The target is the coenzyme Q-binding protein COQ10 START domain-containing protein from Orientia.

Target sequence: MLFFNKAKILPYSAKHLYQLVLDIESYPQFIPYCSAAEIVKKNHELIVADLTVKFGLCYDKYRSLVMPQCNGKDYSIIVKSTEGPILYLSNIWKFQSHEQNTLVTLDLKFTLKSIILEKILKLVADDVACKTMTAFENRAKKIYGKTF

Starting binder sequence: NLSSSAEEEIEMLKKFLEGILRKAEAGEVKEEFTEEDIEELRKFIRALDDPDEREEVIRQFPPLMLFLGLALDGPSQ

This is the structural model for those sequences.
């Protein structure tokens, strides 16, 4: 099992950052290689989403189970997937209010079928986590601006 | 240059894997690669040059393409 963690304080409200990460249908606009995103089913406890990835003339679709949660002014989002070469994937986002800012935490856990792919991913794990956070930070800047 | 974006993406993946292979062969990576790992990585890289084999290799990456794509989208520094 691989485990990656990244945390950053961002100058946006917890609610706004939470809503931004839950805006899955917008992912093709700013997530590299994401060519489509579709909400298959949605209620207050569960979102089932299909993401299409396009790379090198290949298209693939995988399904994620997204479980949003709120507790007072704090928010979290749990994402789980099981797909072909992935045995287990879990993403946990946390958004903890800190005055006018938010502490954003991203925890990633993977188990892959391929040992070589796990070793490769471990080498770039911190870079991937940093760039994931940066992609959403850049999106937040575009949508909410630099104000506070 | 009239290269398709797909060809550019495959070339980026190939260069990324070649960089890892070079470090693994030199013993320069923190994660220990066995000789079997190095040979499997060589096979992946060779398969990316073959139009008949490249799709199968790329499809082993689909669940990770969002994460590998972020790593490939620019230098790590």
């Amino acid at each position: 099992m691989l485990f990656f963690n990244k945390a950053k304080i961002l100058p946006y409200s917890a609610k706004h950052l939470y809503q931004l990460v839950l805006d899955i249908e917008s992912y093709p606009q700013f997530i590299p290689y994401c060519s489509a995103a579709e909400i298959v089913k949605k209620n207050h406890e569960l979102i089932v989403a299909d993401l299409t990835v396009k790379f090198g003339l290949c298209y693939d679709k995988y399904r994620s189970l997204v479980m949003p949660q709120c507790n007072g002014k704090d928010y979290s989002i749990i994402v789980k997937s099981t797909e072909g070469p992935i045995l287990y994937l879990s993403n946990i986002w946390k958004f903890q209010s800190h005055e006018q800012n938010t502490l954003v935490t991203l925890d990633l856990k993977f188990t892959l079928k391929s040992i070589i792919l796990e070793k490769i991913l471990k080498l770039v794990a911190d870079d991937v986590a940093c760039k994931t956070m940066t992609a959403f930070e850049n999106r937040a800047k575009k949508i909410y601006g630099k104000t506070f | 240059n009239l290269s398709s974006s797909a060809e550019e993406e495959i070339e980026m993946l190939k260069k990324f894997l070649e960089g890892i292979l070079r470090k693994a062969e030199a013993g320069e990576v923190k994660e220990e690669f066995t000789e079997e790992d190095i040979e499997e990585l060589r096979k992946f890289i060779r398969a990316l040059d073959d139009p008949d084999e490249r799709e199968e290799v790329i499809r082993q990456f689909p669940p990770l393409m969002l994460f590998l794509g972020l790593a490939l989208d620019g230098p790590s520094q």

All structures here were computed, and every rise or fall in binding is a prediction that no measurement has confirmed.

The first trial put isoleucine in place of Ala71, in the binder's third helix, and ranked about level with the starting design, which remained the baseline. The larger side chain reached the target's Val124 and Val128 and kept a backbone hydrogen bond to Lys131. Changes elsewhere, including a lost salt bridge to the target's Asp60, may have offset that packing.

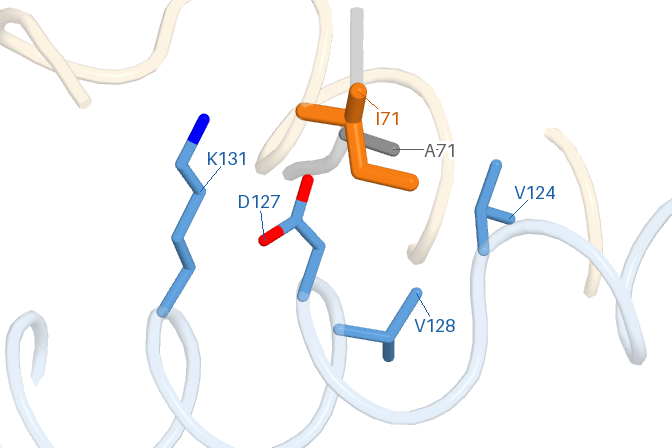
Isoleucine (orange) in place of the binder's Ala71 (gray), with target residues Val124, Asp127, Val128 and Lys131 in blue. The close-ups each come from a single predicted structure, whose polar contacts are dashed; the discussion ignores those that don't recur across predictions.

With isoleucine in place of Leu66, also in the third helix, predicted binding was essentially unchanged. Leucine had touched the target's Cys34 and Val53, while isoleucine kept only Val53. A hydrophobic side chain of the same size apparently served about as well.

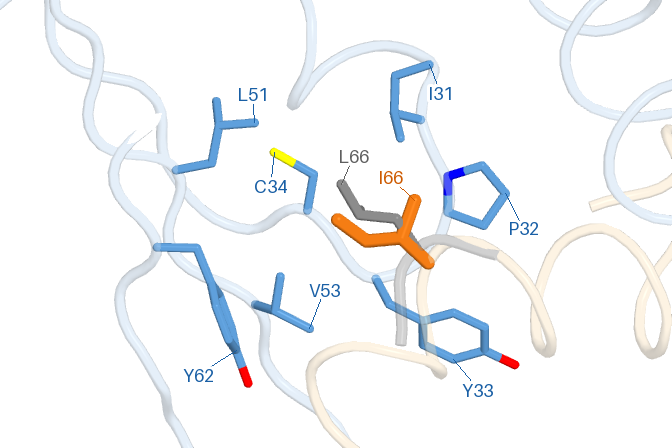
Isoleucine in place of Leu66, shown with the target's Cys34, Leu51 and Val53.

Tyrosine in place of Asp73, in the binder's tail, made little difference to the ranking. The aspartate had only grazed the target's Pro32, and the aromatic ring found no lasting partner.

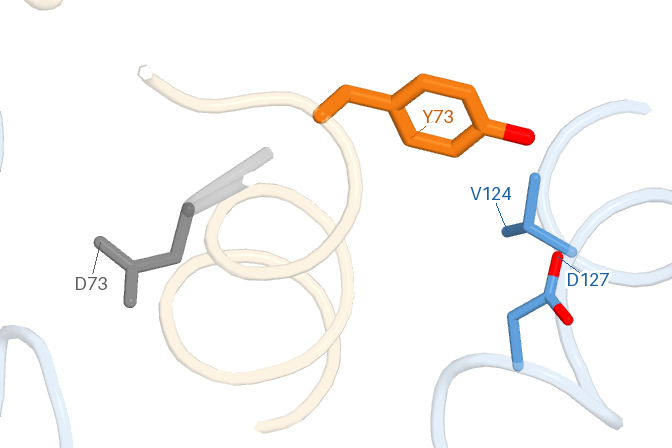
Tyrosine in place of Asp73, with the old binder overlaid on the new pose and the target's Val124 and Asp127 drawn.

Next came tryptophan in place of Pro62, in the third helix, and the modelled interface held steady. Proline had hardly reached the target's Val53, whereas tryptophan lay against the strand residues Val53, Cys58, Tyr59, Asp60 and Tyr62. The binder's Leu72 lost the target's Phe55, but the contacts did not fully explain why so much new packing brought no benefit.

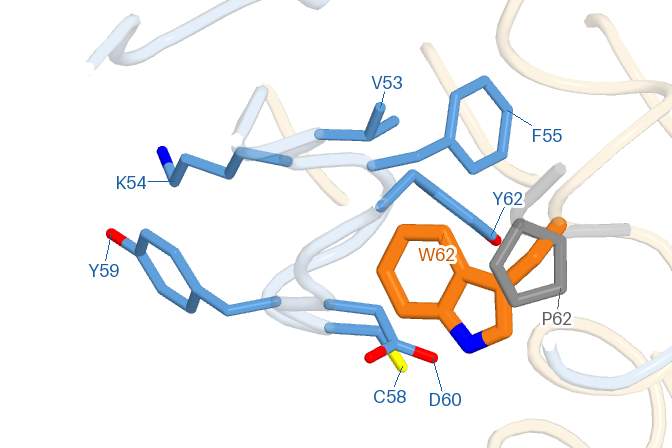
Tryptophan in place of Pro62, with the target's Val53, Cys58, Tyr59, Asp60 and Tyr62.

Methionine in place of Glu9, in the first helix, made a poorer predicted binder. Glutamate had rested against the target's Tyr33 and Phe55 and hydrogen-bonded to the backbone of Gly56. Methionine, a weak hydrogen-bond acceptor, touched only Cys58. The binder's nearby Ala6 and Ile10 also lost contacts, suggesting that glutamate helped position this helix.

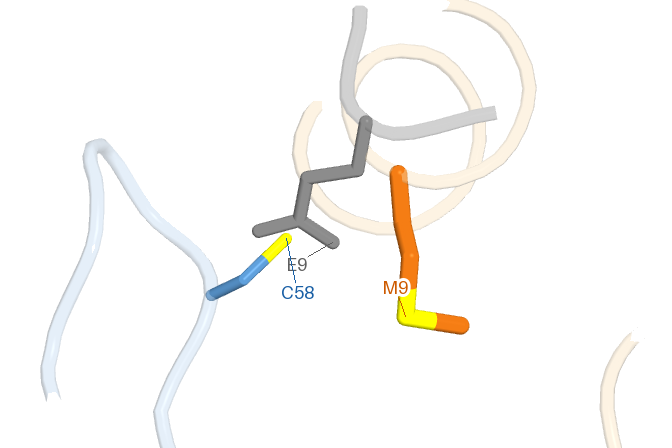
Methionine in place of Glu9, with the old binder overlaid on the new pose and the target's Cys58 drawn.

The following trial combined serine in place of Glu9, arginine in place of Glu40, aspartate in place of Phe61 and tyrosine in place of Phe67. It ranked much lower. Serine kept the target's Phe55 but lost the Gly56 hydrogen bond, while arginine, in the second helix, still met Ile116. In the third helix, aspartate gave up hydrophobic contact with the target's Leu117 for a hydrogen bond to the Leu87 backbone, and tyrosine gained Leu89, Val128 and a hydrogen bond to Asn91. The losses at binder positions 9 and 61 may have outweighed these gains.

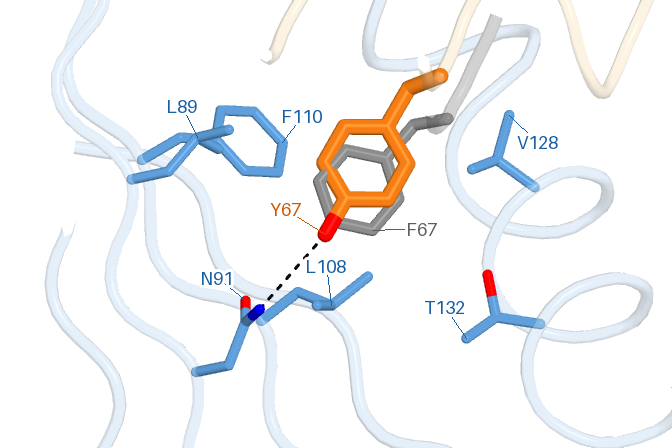
Tyrosine in place of Phe67, with the target's Leu89, Asn91 and Val128.

Isoleucine in place of Phe33, leucine in place of Ile58, arginine in place of Pro62 and leucine in place of Met65 were tried together, and the modelled interface deteriorated sharply. From the loop after the first helix, Phe33 had covered the target's Ile116, Lys119 and Leu123; isoleucine reached only Lys119. In the third helix, both leucines met the target's Phe55 and arginine formed a salt bridge with its Glu83. Losing the loop's ring or bringing a charge near hydrophobic strand residues could have been costly, but neither was tested alone.

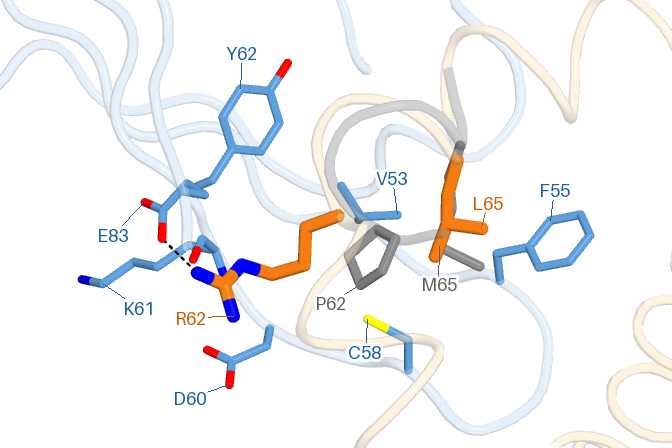
Arginine in place of Pro62 and leucine in place of Met65, with the target's Val53, Phe55, Asp60 and Glu83.

A design with serine in place of Asp37, isoleucine in place of Leu70, lysine in place of Leu72 and alanine in place of Ser76 ranked lower. The second helix lost its salt bridge to the target's Lys119, and the other three positions let go of the target's Pro32, Phe55 and Asp127, respectively. Since every replacement removed something, any could have contributed.

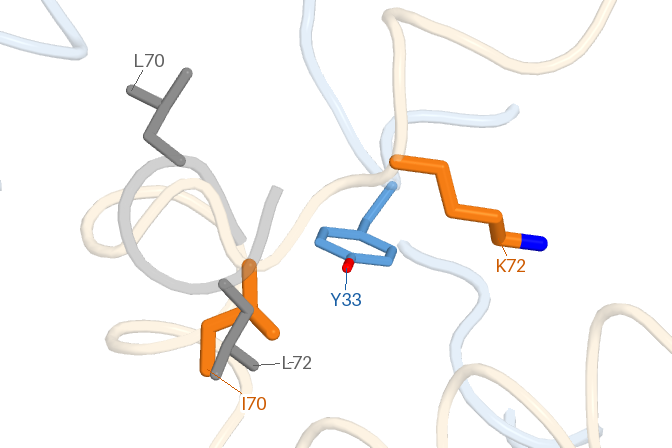
Isoleucine in place of Leu70 and lysine in place of Leu72, with the old binder overlaid on the new pose and the target's Tyr33 drawn.

Tyrosine in place of Glu9 gave a much poorer predicted binder. Like methionine, it traded glutamate's contacts for the target's Cys58. This time the binder shifted, and neighbouring first-helix residues came away from the target's Phe55 and Gly56. The ring probably could not fit where glutamate had made its hydrogen bond.

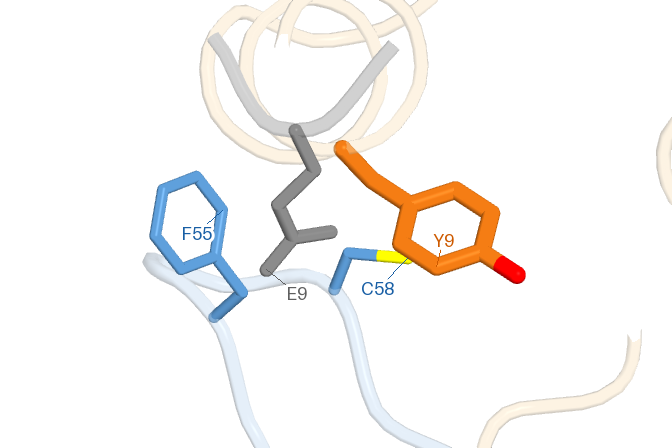
Tyrosine in place of Glu9, with the old binder overlaid on the new pose and the target's Phe55 and Cys58 drawn.

With arginine in place of Ala6, tyrosine in place of Thr34, valine in place of Ile58 and histidine in place of Asp73, the modelled interface deteriorated. Arginine lost alanine's fit against the target's Gly56 and Leu57, and the shorter valine no longer reached Cys58. Binder loop positions 34 and 73 had scarcely been engaged, so looser packing along this stretch of the target seemed the likelier cause.

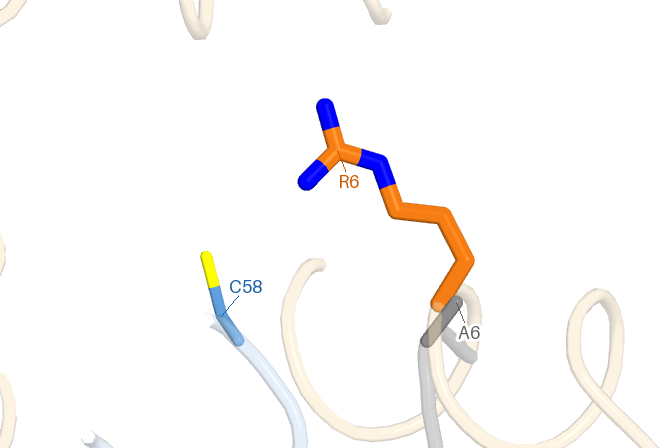
Arginine in place of Ala6, with the old binder overlaid on the new pose and the target's Cys58 drawn.

Another trial put isoleucine in place of each of Leu17, Thr34 and Pro75, and phenylalanine in place of Leu70. The ranking hardly moved. None of the isoleucines held a stable contact, but phenylalanine kept the target's Pro32 and added Lys131, Thr132 and Ala135. Meanwhile the binder's Arg59 lost its hydrogen bond and salt bridge, perhaps cancelling the gain.

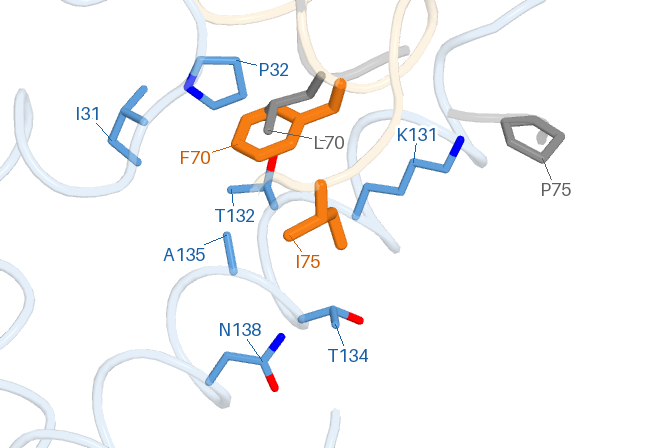
Phenylalanine in place of Leu70 and isoleucine in place of Pro75, with the target's Pro32, Lys131, Thr132 and Ala135.

Tyrosine in place of both Phe33 and Phe61, alanine in place of Leu66 and asparagine in place of Asp73 produced a far poorer predicted binder. The pose moved, the binder's Tyr33 missed the target's Leu123, and alanine gave up leucine's packing against Cys34 and Val53. Tyr61 of the binder gained the target's Ile86, and asparagine hydrogen-bonded to the target's own Tyr33. The lost hydrophobic packing plausibly mattered more than these additions.

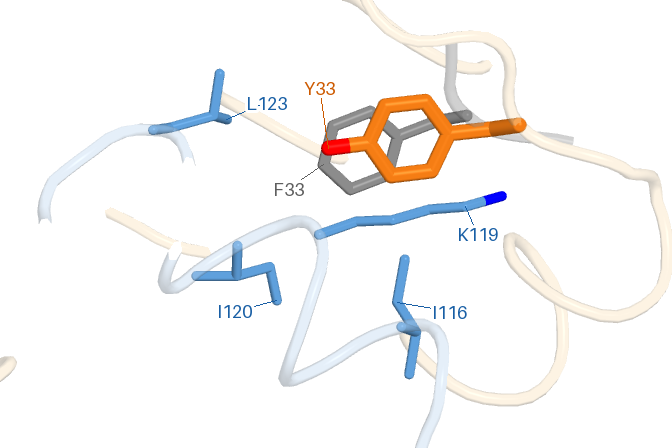
Tyrosine in place of Phe33, with the target's Ile116, Lys119, Ile120 and Leu123.

Methionine in place of Phe44, alanine in place of Met65, leucine in place of Phe67 and isoleucine in place of Pro75 ranked about even with the baseline, still the starting design. Methionine largely withdrew from the target's Ile116 and Leu117, while leucine picked up Val128, possibly a balanced trade. The other two positions made little contact before or after.

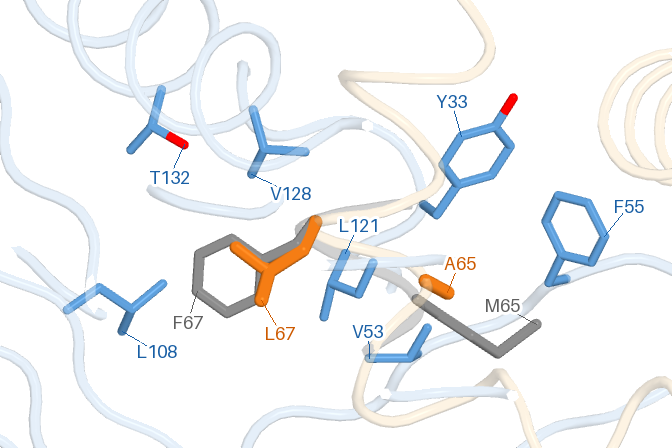
Leucine in place of Phe67 and alanine in place of Met65, with the target's Tyr33, Val53, Phe55 and Val128.

Leucine in place of Pro62 made a better predicted binder, which became the baseline. Where proline had only brushed the target's Val53, leucine settled against Val53, Phe55, Cys58, Tyr59 and Asp60, and the binder's Phe61 gained the target's Ile120. Removing proline can help a helix, but tryptophan had done that without benefit. Leucine's shape probably suited this patch better, reaching Phe55 where tryptophan had not.

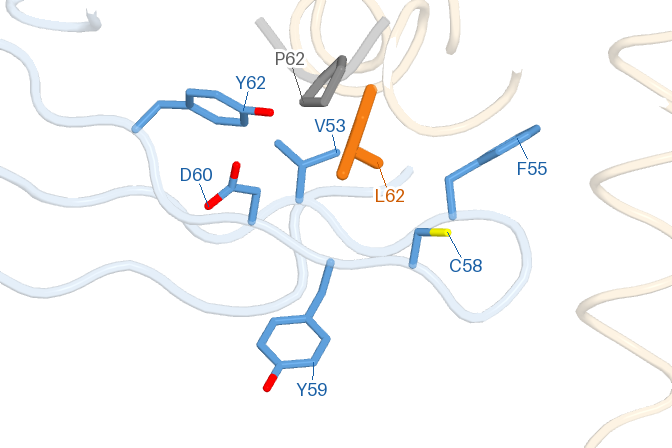
Leucine in place of Pro62, with the target's Val53, Phe55, Cys58, Tyr59 and Asp60.

On that baseline, leucine in place of Ala6, arginine in place of Glu55, leucine in place of Phe61 and tyrosine in place of Leu62 ranked far lower. Tyrosine retained only Val53 of the target's strand patch, arginine lost Cys58, and the leucine at binder position 61 lost Ile120. The binder's Leu6 exchanged the target's Leu57 for Phe55. The result fitted a preference for leucine at position 62, though the other replacements could have shared the cost.

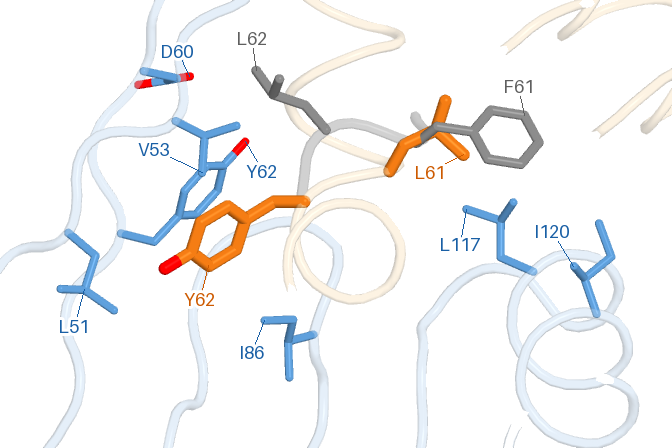
Tyrosine in place of Leu62 and leucine in place of Phe61, with the target's Val53, Asp60, Leu117 and Ile120.

Then came aspartate in place of Glu32, leucine in place of Phe67, isoleucine in place of Ala71 and glutamate in place of Gly74. The modelled interface improved, and all four joined Leu62 in the baseline. Aspartate kept a backbone hydrogen bond to the target's Lys119 but lost Lys122, leucine preserved contact with Leu89 and Val128, and glutamate found no steady partner. Isoleucine lay against Val124, Asp127 and Val128 on a target helix that alanine had only skimmed. That was the clearest gain in packing, but the same replacement had been neutral alone in the starting design, so the credit belonged to the combination.

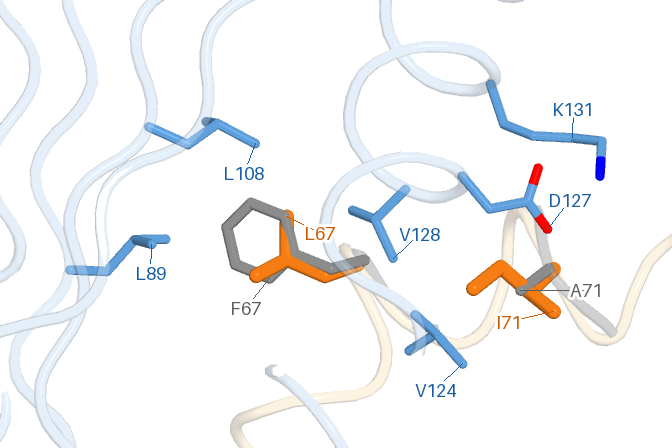
Leucine in place of Phe67 and isoleucine in place of Ala71, with the target's Leu89, Val124, Asp127 and Val128.

Lysine in place of Arg59, tryptophan in place of Gln60, valine in place of Leu66 and methionine in place of Gly69, all in the third helix, ranked lower than the new baseline. Tryptophan reached the target's Pro85, and methionine its Pro32, Thr132 and Ala135. However, lysine lost the target's Cys58 and valine exchanged Cys34 for Tyr62. The binder's Leu62, Leu64 and Leu67 also shed contacts, hinting that added bulk had unsettled the helix's fit.

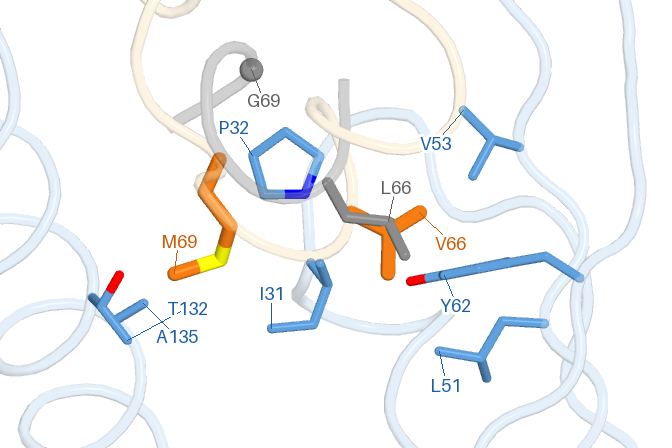
Valine in place of Leu66 and methionine in place of Gly69, with the target's Pro32, Val53, Tyr62 and Thr132.

Methionine in place of Ala6 left predicted binding about the same and was not kept. It touched the target's Gly56 and Leu57 just as alanine had, so its extra length brought the first helix no new partner.

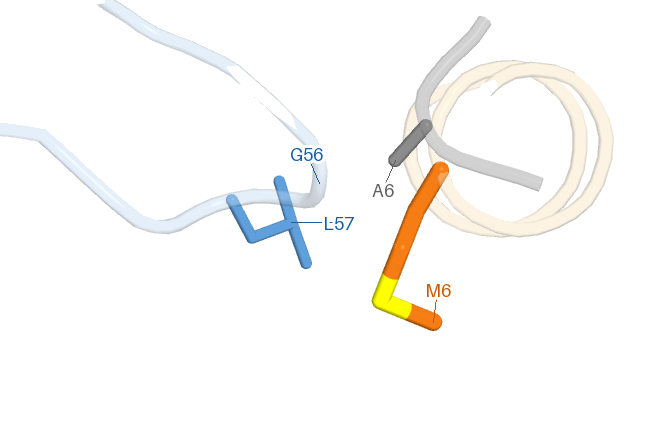
Methionine in place of Ala6, with the target's Gly56 and Leu57.

With lysine in place of Phe44, in the second helix, the design ranked level with the baseline, which stayed as it was. Phenylalanine had leaned on the target's Ile116 and lysine hardly did, suggesting that this contact contributed little.

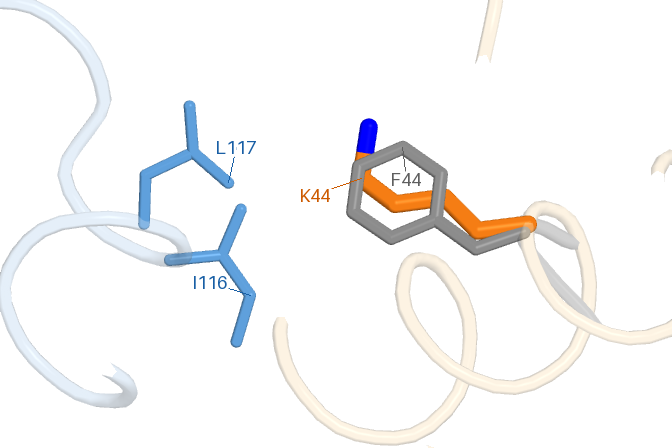
Lysine in place of Phe44, with the target's Ile116 and Leu117.

The best design overall carried Asp32, Leu62, Leu67, Ile71 and Glu74, and was a far better predicted binder than the start, with a confidently modelled interface.

Final binder sequence: NLSSSAEEEIEMLKKFLEGILRKAEAGEVKEDFTEEDIEELRKFIRALDDPDEREEVIRQFLPLMLLLGLILDEPSQ

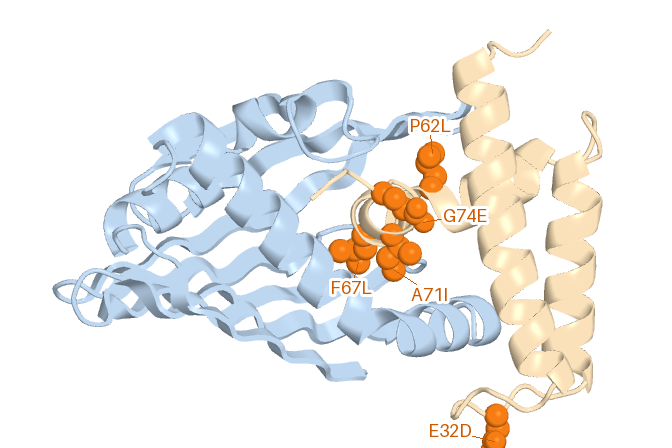
The final complex, with the target pale blue, the binder pale orange and side chains that differ from the start as orange spheres.

For this target, the predictions favored a binder with a hydrophobic third helix fitted between the target's strands and its helical surface. The clearest preference was for leucine at binder position 62, against the target's Val53, Phe55 and Cys58 through Asp60. Around it, the best design used Phe61 against the target's Leu117 and Ile120, and leucine at 66 against Val53, where isoleucine had also served. The binder's Leu67 and Ile71 covered the area around the target's Val128, though they were favored only as part of a group.

Elsewhere, the predictions favored keeping the binder's Glu9 with its hydrogen bond to the target's Gly56 backbone, and avoiding methionine or tyrosine there. Combined trials gave less direct support for the binder's Phe33 over the target's Ile116 and Lys119, an acidic residue at 37 to pair with that lysine, and isoleucine at 58 beside the target's Cys58. They also cautioned against arginine or tyrosine at binder position 62 and smaller side chains at 61 and 66. Binder positions 44 and 73 tolerated change, and extra bulk or contacts alone were no guarantee of stronger predicted binding.